The target is the fungal AP complex subunit sigma.

Target sequence: MSKIKYLLLLSRQGKVRLIRWYRSYDQREKALILREITTTVLSRKPRMCNILEYQDHKIVYKRYASLFFICGISPEDNELLTLEIIHRFVESMDRYFGNVCELDIIFNFSRAYNILDELIMCDGAFVESSKTSILTSMAIMDSVESNDSLEKVLS

Starting binder sequence: SPAAARYFYNAFMDAYADDDEERMADTLDEFLDAILEAPELDPGLMDLYRELHRILVAWRRRNN

All structures and changes in binding described here are computed predictions, not measurements.

## Candidate 1: L41I

Problem: The starting binder is the first template. Its loop residue L41 rests against target F107. What does L41I do?

Solution: The mutation is predicted to be tolerated, ranking about level with the template, which stays. I41 still meets F107, so either branched hydrophobic side chain seems to suit the ring.

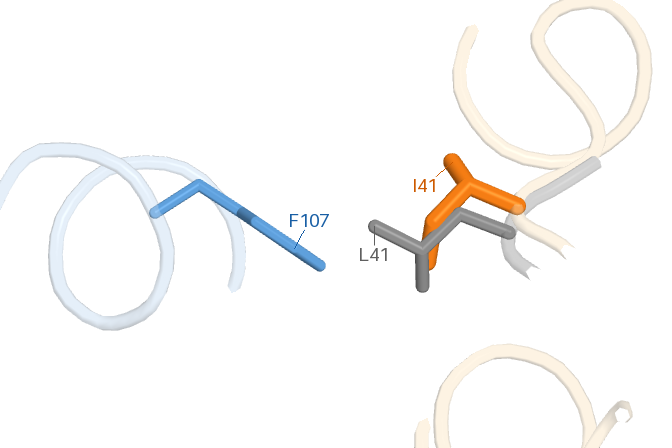
L41I beside target F107, with the old side chain gray, the new one orange and target residues blue. Dashes in these pictures mark polar contacts in a single prediction; only those that persist from model to model count as bonds in the text.

## Candidate 2: L41I/R50Y

Problem: Binder L41 touches target F107, while R50, in helix 3, lies against target L103 and forms a salt bridge with D104. How does L41I/R50Y fare?

Solution: It ranks lower, and no reliable bound arrangement emerges. Since L41I alone is tolerated, suspicion falls on R50Y, which removes the positive charge facing D104.

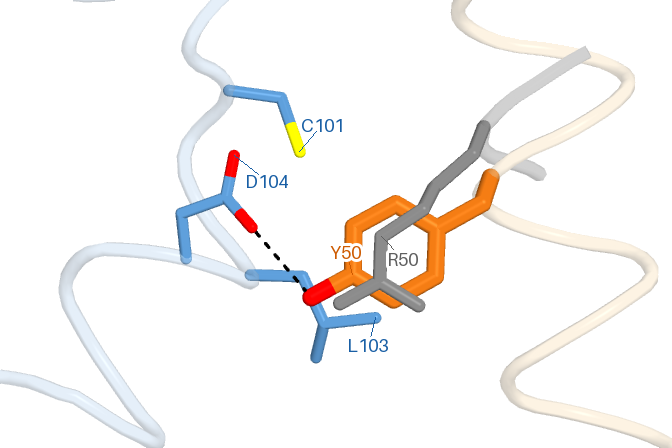
R50Y with target C101, L103 and D104.

## Candidate 3: R50V

Problem: R50V puts a short hydrophobic side chain where the binder's arginine meets target L103 and D104. What follows?

Solution: The modelled interaction gets much weaker, and the binder's placement is uncertain. Valine cannot pair with D104 and is less suited to a helix; both may contribute.

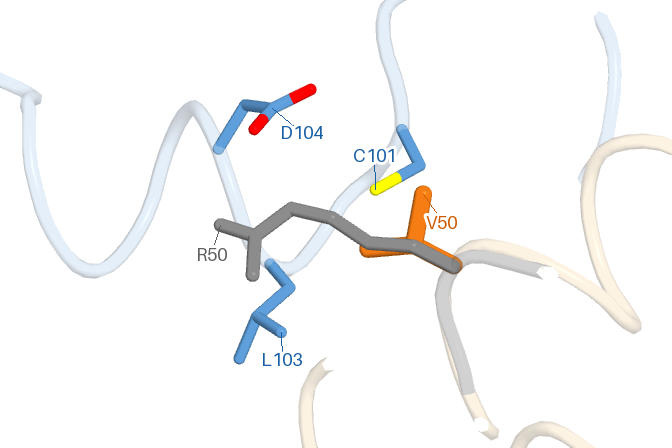
R50V near target C101, L103 and D104.

## Candidate 4: A25E/P43Q

Problem: Binder A25, in helix 2, only grazes target R12 and R63, and P43, in helix 3, has no lasting target contact. What comes of A25E/P43Q?

Solution: The pair is predicted to boost binding greatly, and this candidate becomes the template. E25 forms salt bridges with both arginines and adds packing and a backbone hydrogen bond with R12, which loses its bridge to binder E22. Q43 makes no steady contact. The longer reach of E25 plausibly explains the gain, though replacing proline could also help helix 3.

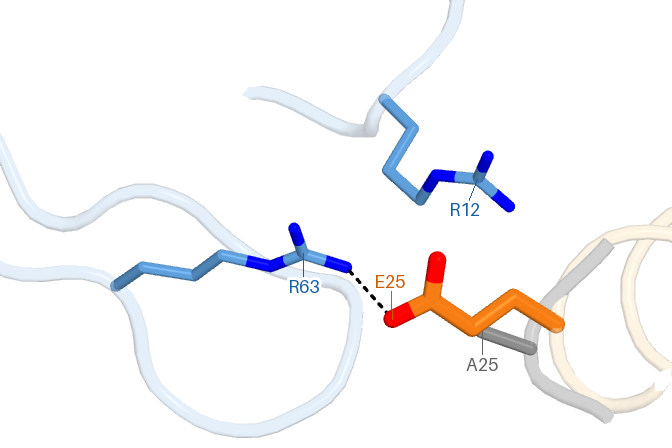
A25E with target R12 and R63.

## Candidate 5: D26E/D29Y

Problem: In binder helix 2, D26 and D29 both pair with target R12. D29 also hydrogen-bonds to target Q13 and sits near the like-charged E102. How does D26E/D29Y rank?

Solution: It ranks far lower. E26 keeps its salt bridge and Y29 lies against target R12 and S66, but positions 25 and 29 both lose their bridges to R12. That loss probably outweighs any relief of repulsion from E102.

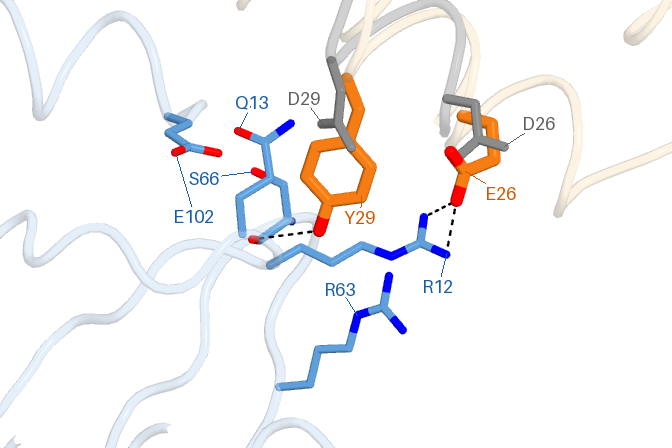
D26E/D29Y among target R12, Q13, R63, S66 and E102.

## Candidate 6: L41W/R50M

Problem: The template's L41 contacts target F107, and its R50 pairs with target D104. What is the effect of L41W/R50M?

Solution: It is predicted to be very damaging, with no dependable model of the complex. Methionine lacks the charge to pair with D104 and tryptophan may crowd the loop, but their effects cannot be separated.

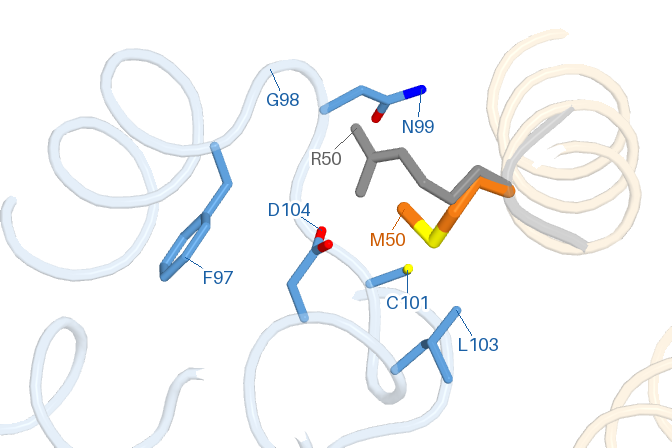
R50M, overlaid on the template's pose, with target F97, G98, N99, C101, L103 and D104.

## Candidate 7: Y49M

Problem: Y49, in binder helix 3, sits against target C101 and L103. What happens with Y49M?

Solution: This mutation is predicted to diminish binding sharply. The binder cannot be placed with confidence, but a flexible methionine may be a poor substitute for a broad, rigid ring on this surface.

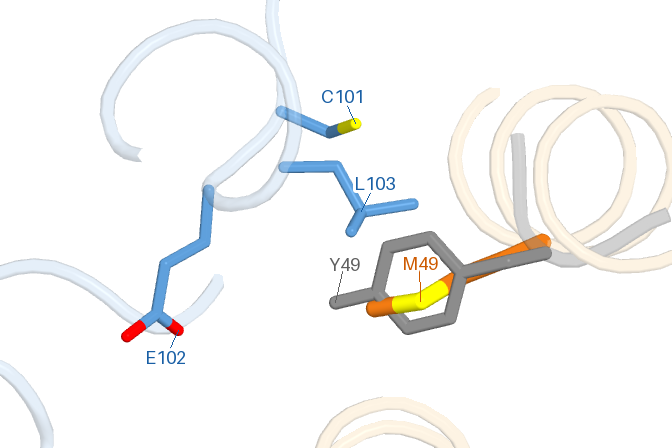
Y49M beside target C101, E102 and L103.

## Candidate 8: E25Q

Problem: Binder E25 bridges target R12 and R63. E25Q keeps its size but removes the charge. How does it compare?

Solution: It outperforms the template in silico and replaces it. Q25 settles against target A65 and S66, and binder H53 gains a hydrogen bond to the backbone of target N99. Fitting against the A65 loop may matter more here than charge pairing.

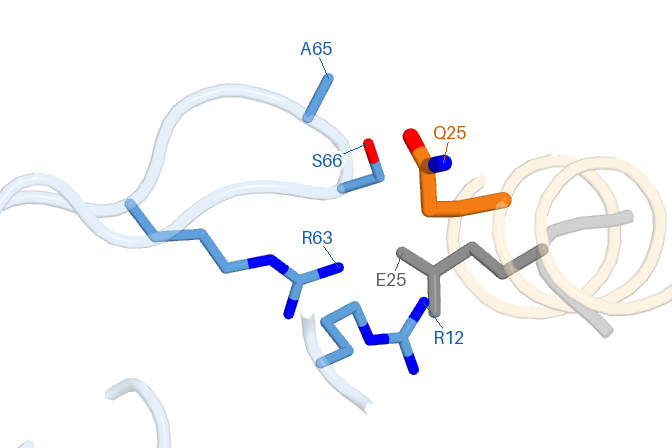
E25Q with target R12, R63, A65 and S66.

## Candidate 9: D33N

Problem: D33, in binder helix 2, just brushes target Q13. What does D33N change?

Solution: Predicted binding is essentially unchanged, and the template keeps D33. N33 touches Q13 just as lightly, suggesting that this peripheral charge matters little.

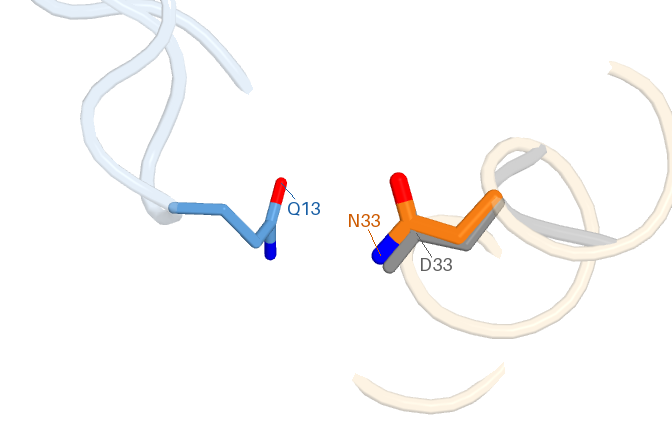
D33N next to target Q13.

## Candidate 10: D26E/D33S

Problem: Binder D26 forms a salt bridge with target R12, while D33 skims target Q13. Where does D26E/D33S rank?

Solution: It ranks lower. E26 hardly meets R12, and S33 has no steady contact. The lost bridge may be responsible, although E26 keeps it in candidate 5 and D33S could share the blame.

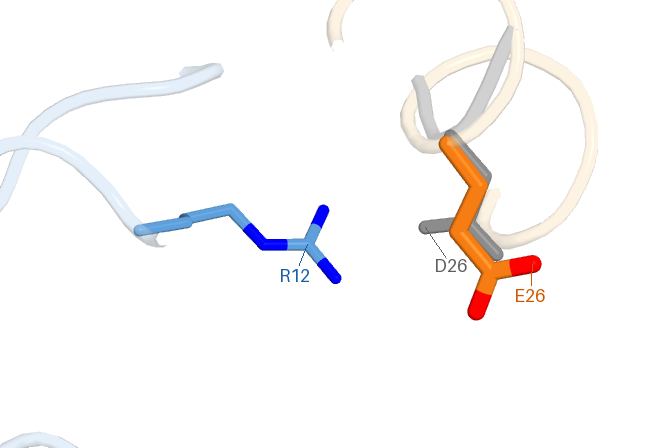
D26E beside target R12.

## Candidate 11: Q25D/D26V

Problem: Binder Q25 lies against target A65 and S66, and D26 pairs with target R12. What results when Q25D/D26V moves the acid along by one position?

Solution: The modelled interaction gets weaker. D25 touches R12 and bridges target R63, while V26 scarcely reaches R12. Binder R50 also loses contact with target L103, and binder H53 its hydrogen bond to target N99. The new bridge apparently cannot make up for the packing and pairing given up.

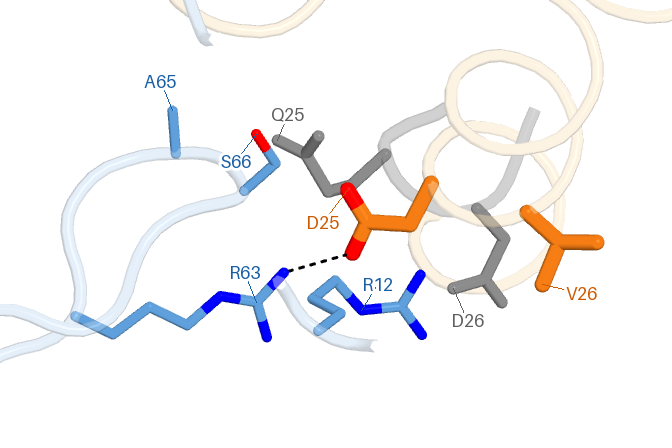
Q25D/D26V with target R12, R63, A65 and S66.

## Candidate 12: R50V

Problem: In the template carrying Q25 and Q43, R50 meets target L103 and pairs with D104. What does R50V do in this setting?

Solution: It is predicted to diminish binding. V50 only grazes L103, though binder R61 gains a hydrogen bond to target N99. The drop is smaller than in candidate 3, but again points to the D104 salt bridge.

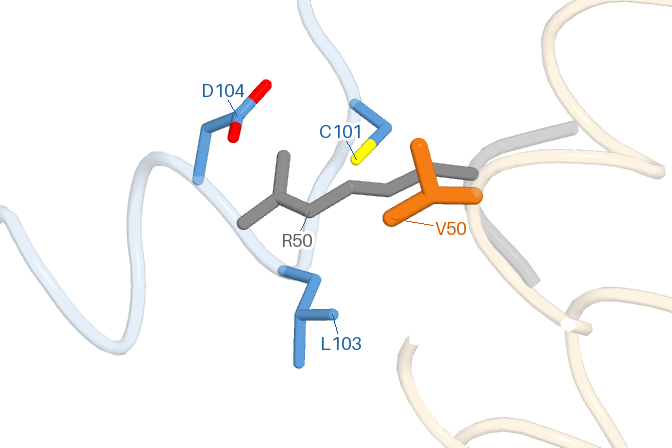
R50V with target C101, L103 and D104.

## Candidate 13: D29Y/R50K

Problem: Binder D29 pairs with target R12 close to E102, and binder R50 contacts target L103 and D104. How does D29Y/R50K perform?

Solution: It underperforms badly in silico, and the binder shifts. Y29 contacts target R12, S66 and R63, while K50 keeps the D104 bridge and hydrogen-bonds to the target backbone at G98 and N99. Binder D33 picks up target R12 and Q13, but Q25 loses its packing and D26 its bridge. With the charge at 50 preserved, D29Y is the likelier cause.

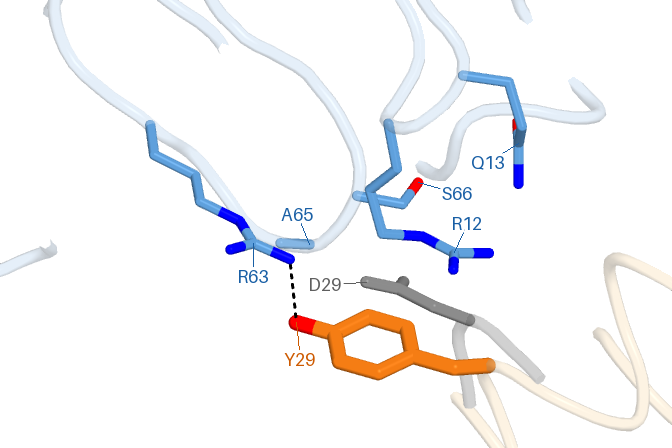
D29Y among target R12, Q13, R63, A65 and S66.

## Candidate 14: H53L

Problem: H53, in binder helix 3, nestles against target N99, V100 and C101, hydrogen-bonding to the backbone of the first two. What does H53L bring?

Solution: The candidate ranks far lower and yields no trustworthy bound structure. Leucine's side chain cannot form hydrogen bonds, which probably makes it a poor partner for this loop's backbone.

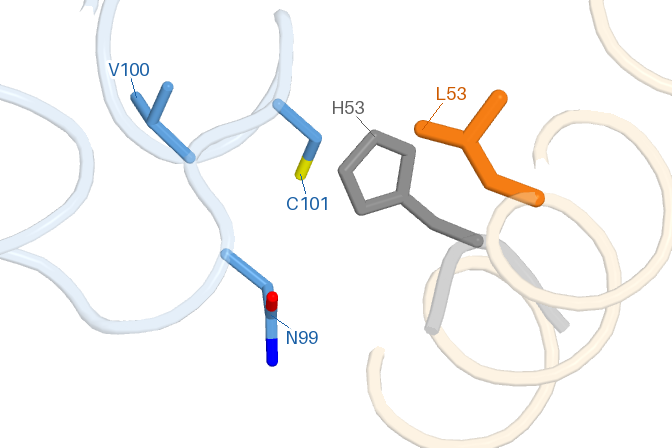
H53L with target N99, V100 and C101.

## Candidate 15: D29Y

Problem: Binder D29 lies near both its salt-bridge partner, target R12, and the acidic target E102. What does D29Y do alone?

Solution: It is predicted to be severely damaging, leaving the binder's position unresolved. Lost charge, added bulk or both may be at fault, and this mutation could account for much of the drop in candidates 5 and 13.

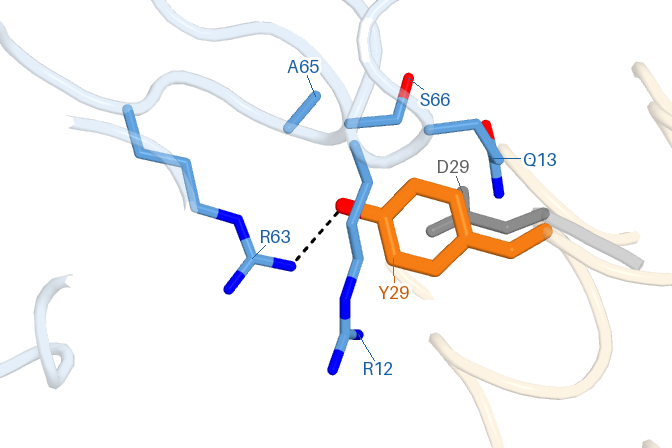
D29Y near target R12, Q13, R63, A65 and S66.

## Candidate 16: Q25L/R54N

Problem: Binder Q25 rests on target A65 and S66, and R54, in helix 3, lightly touches target N99. What is the result of Q25L/R54N?

Solution: The pair is predicted to be advantageous and enters the template. L25 keeps the A65 and S66 contacts and adds packing and a backbone hydrogen bond with target R12. Binder N54 and R61 both hydrogen-bond to N99. Binder D29 gains contact with target Q13, while R50 leaves target L103. Snugger packing at 25, the new bonds to N99 or both could explain the gain.

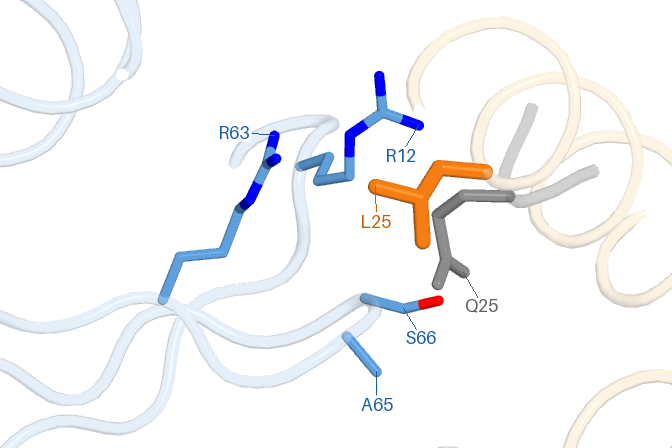
Q25L with target R12, R63, A65 and S66.

## Candidate 17: E22D/R50W

Problem: E22, in binder helix 2, now bridges target R12 and R63, and binder R50 pairs with target D104. How does E22D/R50W fare?

Solution: The modelled interaction gets far weaker. The shorter D22 hardly reaches R12, W50 leans on target G98 and hydrogen-bonds to its backbone, and binder R61 loses its bond to target N99. Losing salt bridges on both helices is the likely cost.

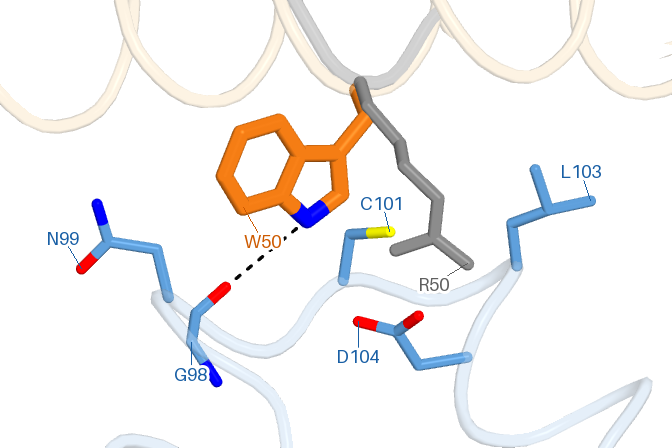
R50W with target G98, N99, C101, L103 and D104.

## Candidate 18: L28A/L32I

Problem: In binder helix 2, L28 has no steady target contact, while L32 fits against target E102, L103 and I106. What follows from L28A/L32I?

Solution: The candidate ranks much lower, with no convincing placement on the target. Isoleucine's branching may spoil the fit, or alanine may loosen the binder's own core; the contacts cannot settle which.

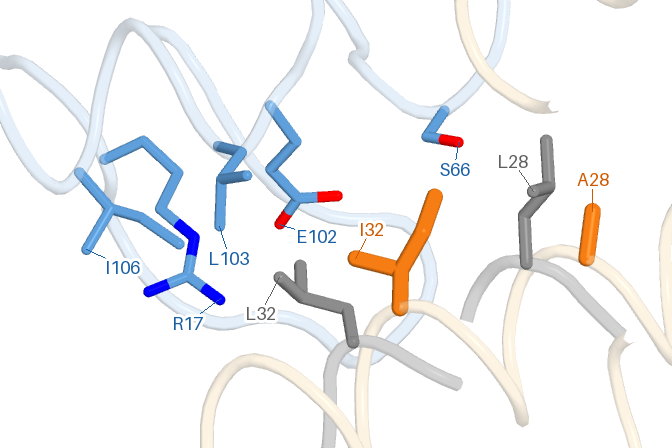
L28A/L32I, overlaid on the template's pose, with target R17, S66, E102, L103 and I106.

## Candidate 19: L25E

Problem: Binder L25 sits against target R12, A65 and S66, with a backbone hydrogen bond to R12. What does L25E do?

Solution: It is predicted to diminish binding greatly. E25 bridges target R12 and R63, but binder E22 loses both of those bridges, and binder H53 loses its packing against target V100. Glutamate may offer more than the original alanine, yet here it seems to compete with E22 while giving up leucine's packing.

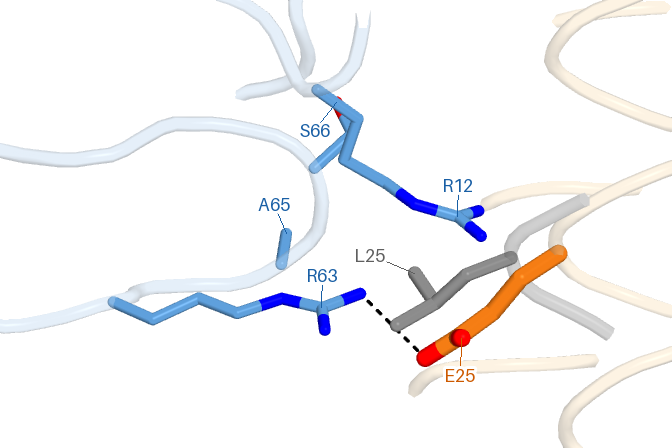
L25E with target R12, R63, A65 and S66.

## What the predictions favor

The best design is candidate 16, which carries A25L/P43Q/R54N relative to the start. It ranks far above the starting binder, and its interface is predicted with confidence.

Final binder sequence: SPAAARYFYNAFMDAYADDDEERMLDTLDEFLDAILEAPELDQGLMDLYRELHNILVAWRRRNN

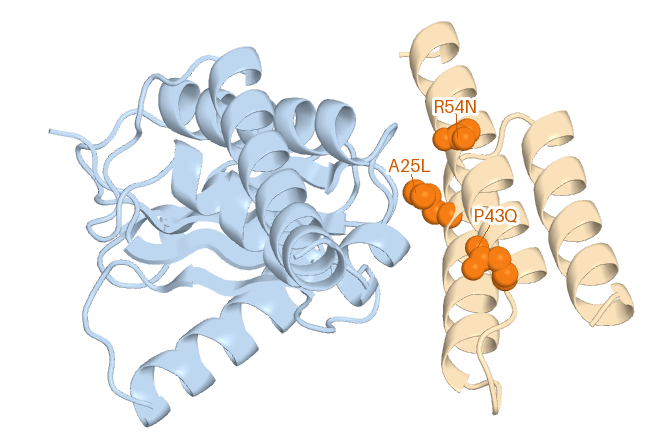
The final complex, with the target pale blue, the binder pale orange and side chains that differ from the start as orange spheres.

On binder helix 2, the predictions favor an uncharged side chain at 25 that reaches target A65 and S66, with leucine in the best design. Around it, the binder's acidic E21, E22, D26 and D29 pair with target R12 or R63.

Binder L32, L36, L41, M46 and Y49 cover the hydrophobic patch formed by target C101, L103, I106 and F107, with isoleucine tolerated at 41. Beside it, the models favor R50 for target D104 and H53 for the backbone of target N99 and V100. Binder N54 and R61 also bond to N99, though the separate value of N54, like that of Q43, is untested.

The predictions argue against an acid at 25, tyrosine at 29, methionine at 49, leucine at 53 and uncharged residues at 50. Mutations at 22, 26, 28 and 32 also warrant caution, although they underperform in candidates that each carry a second mutation.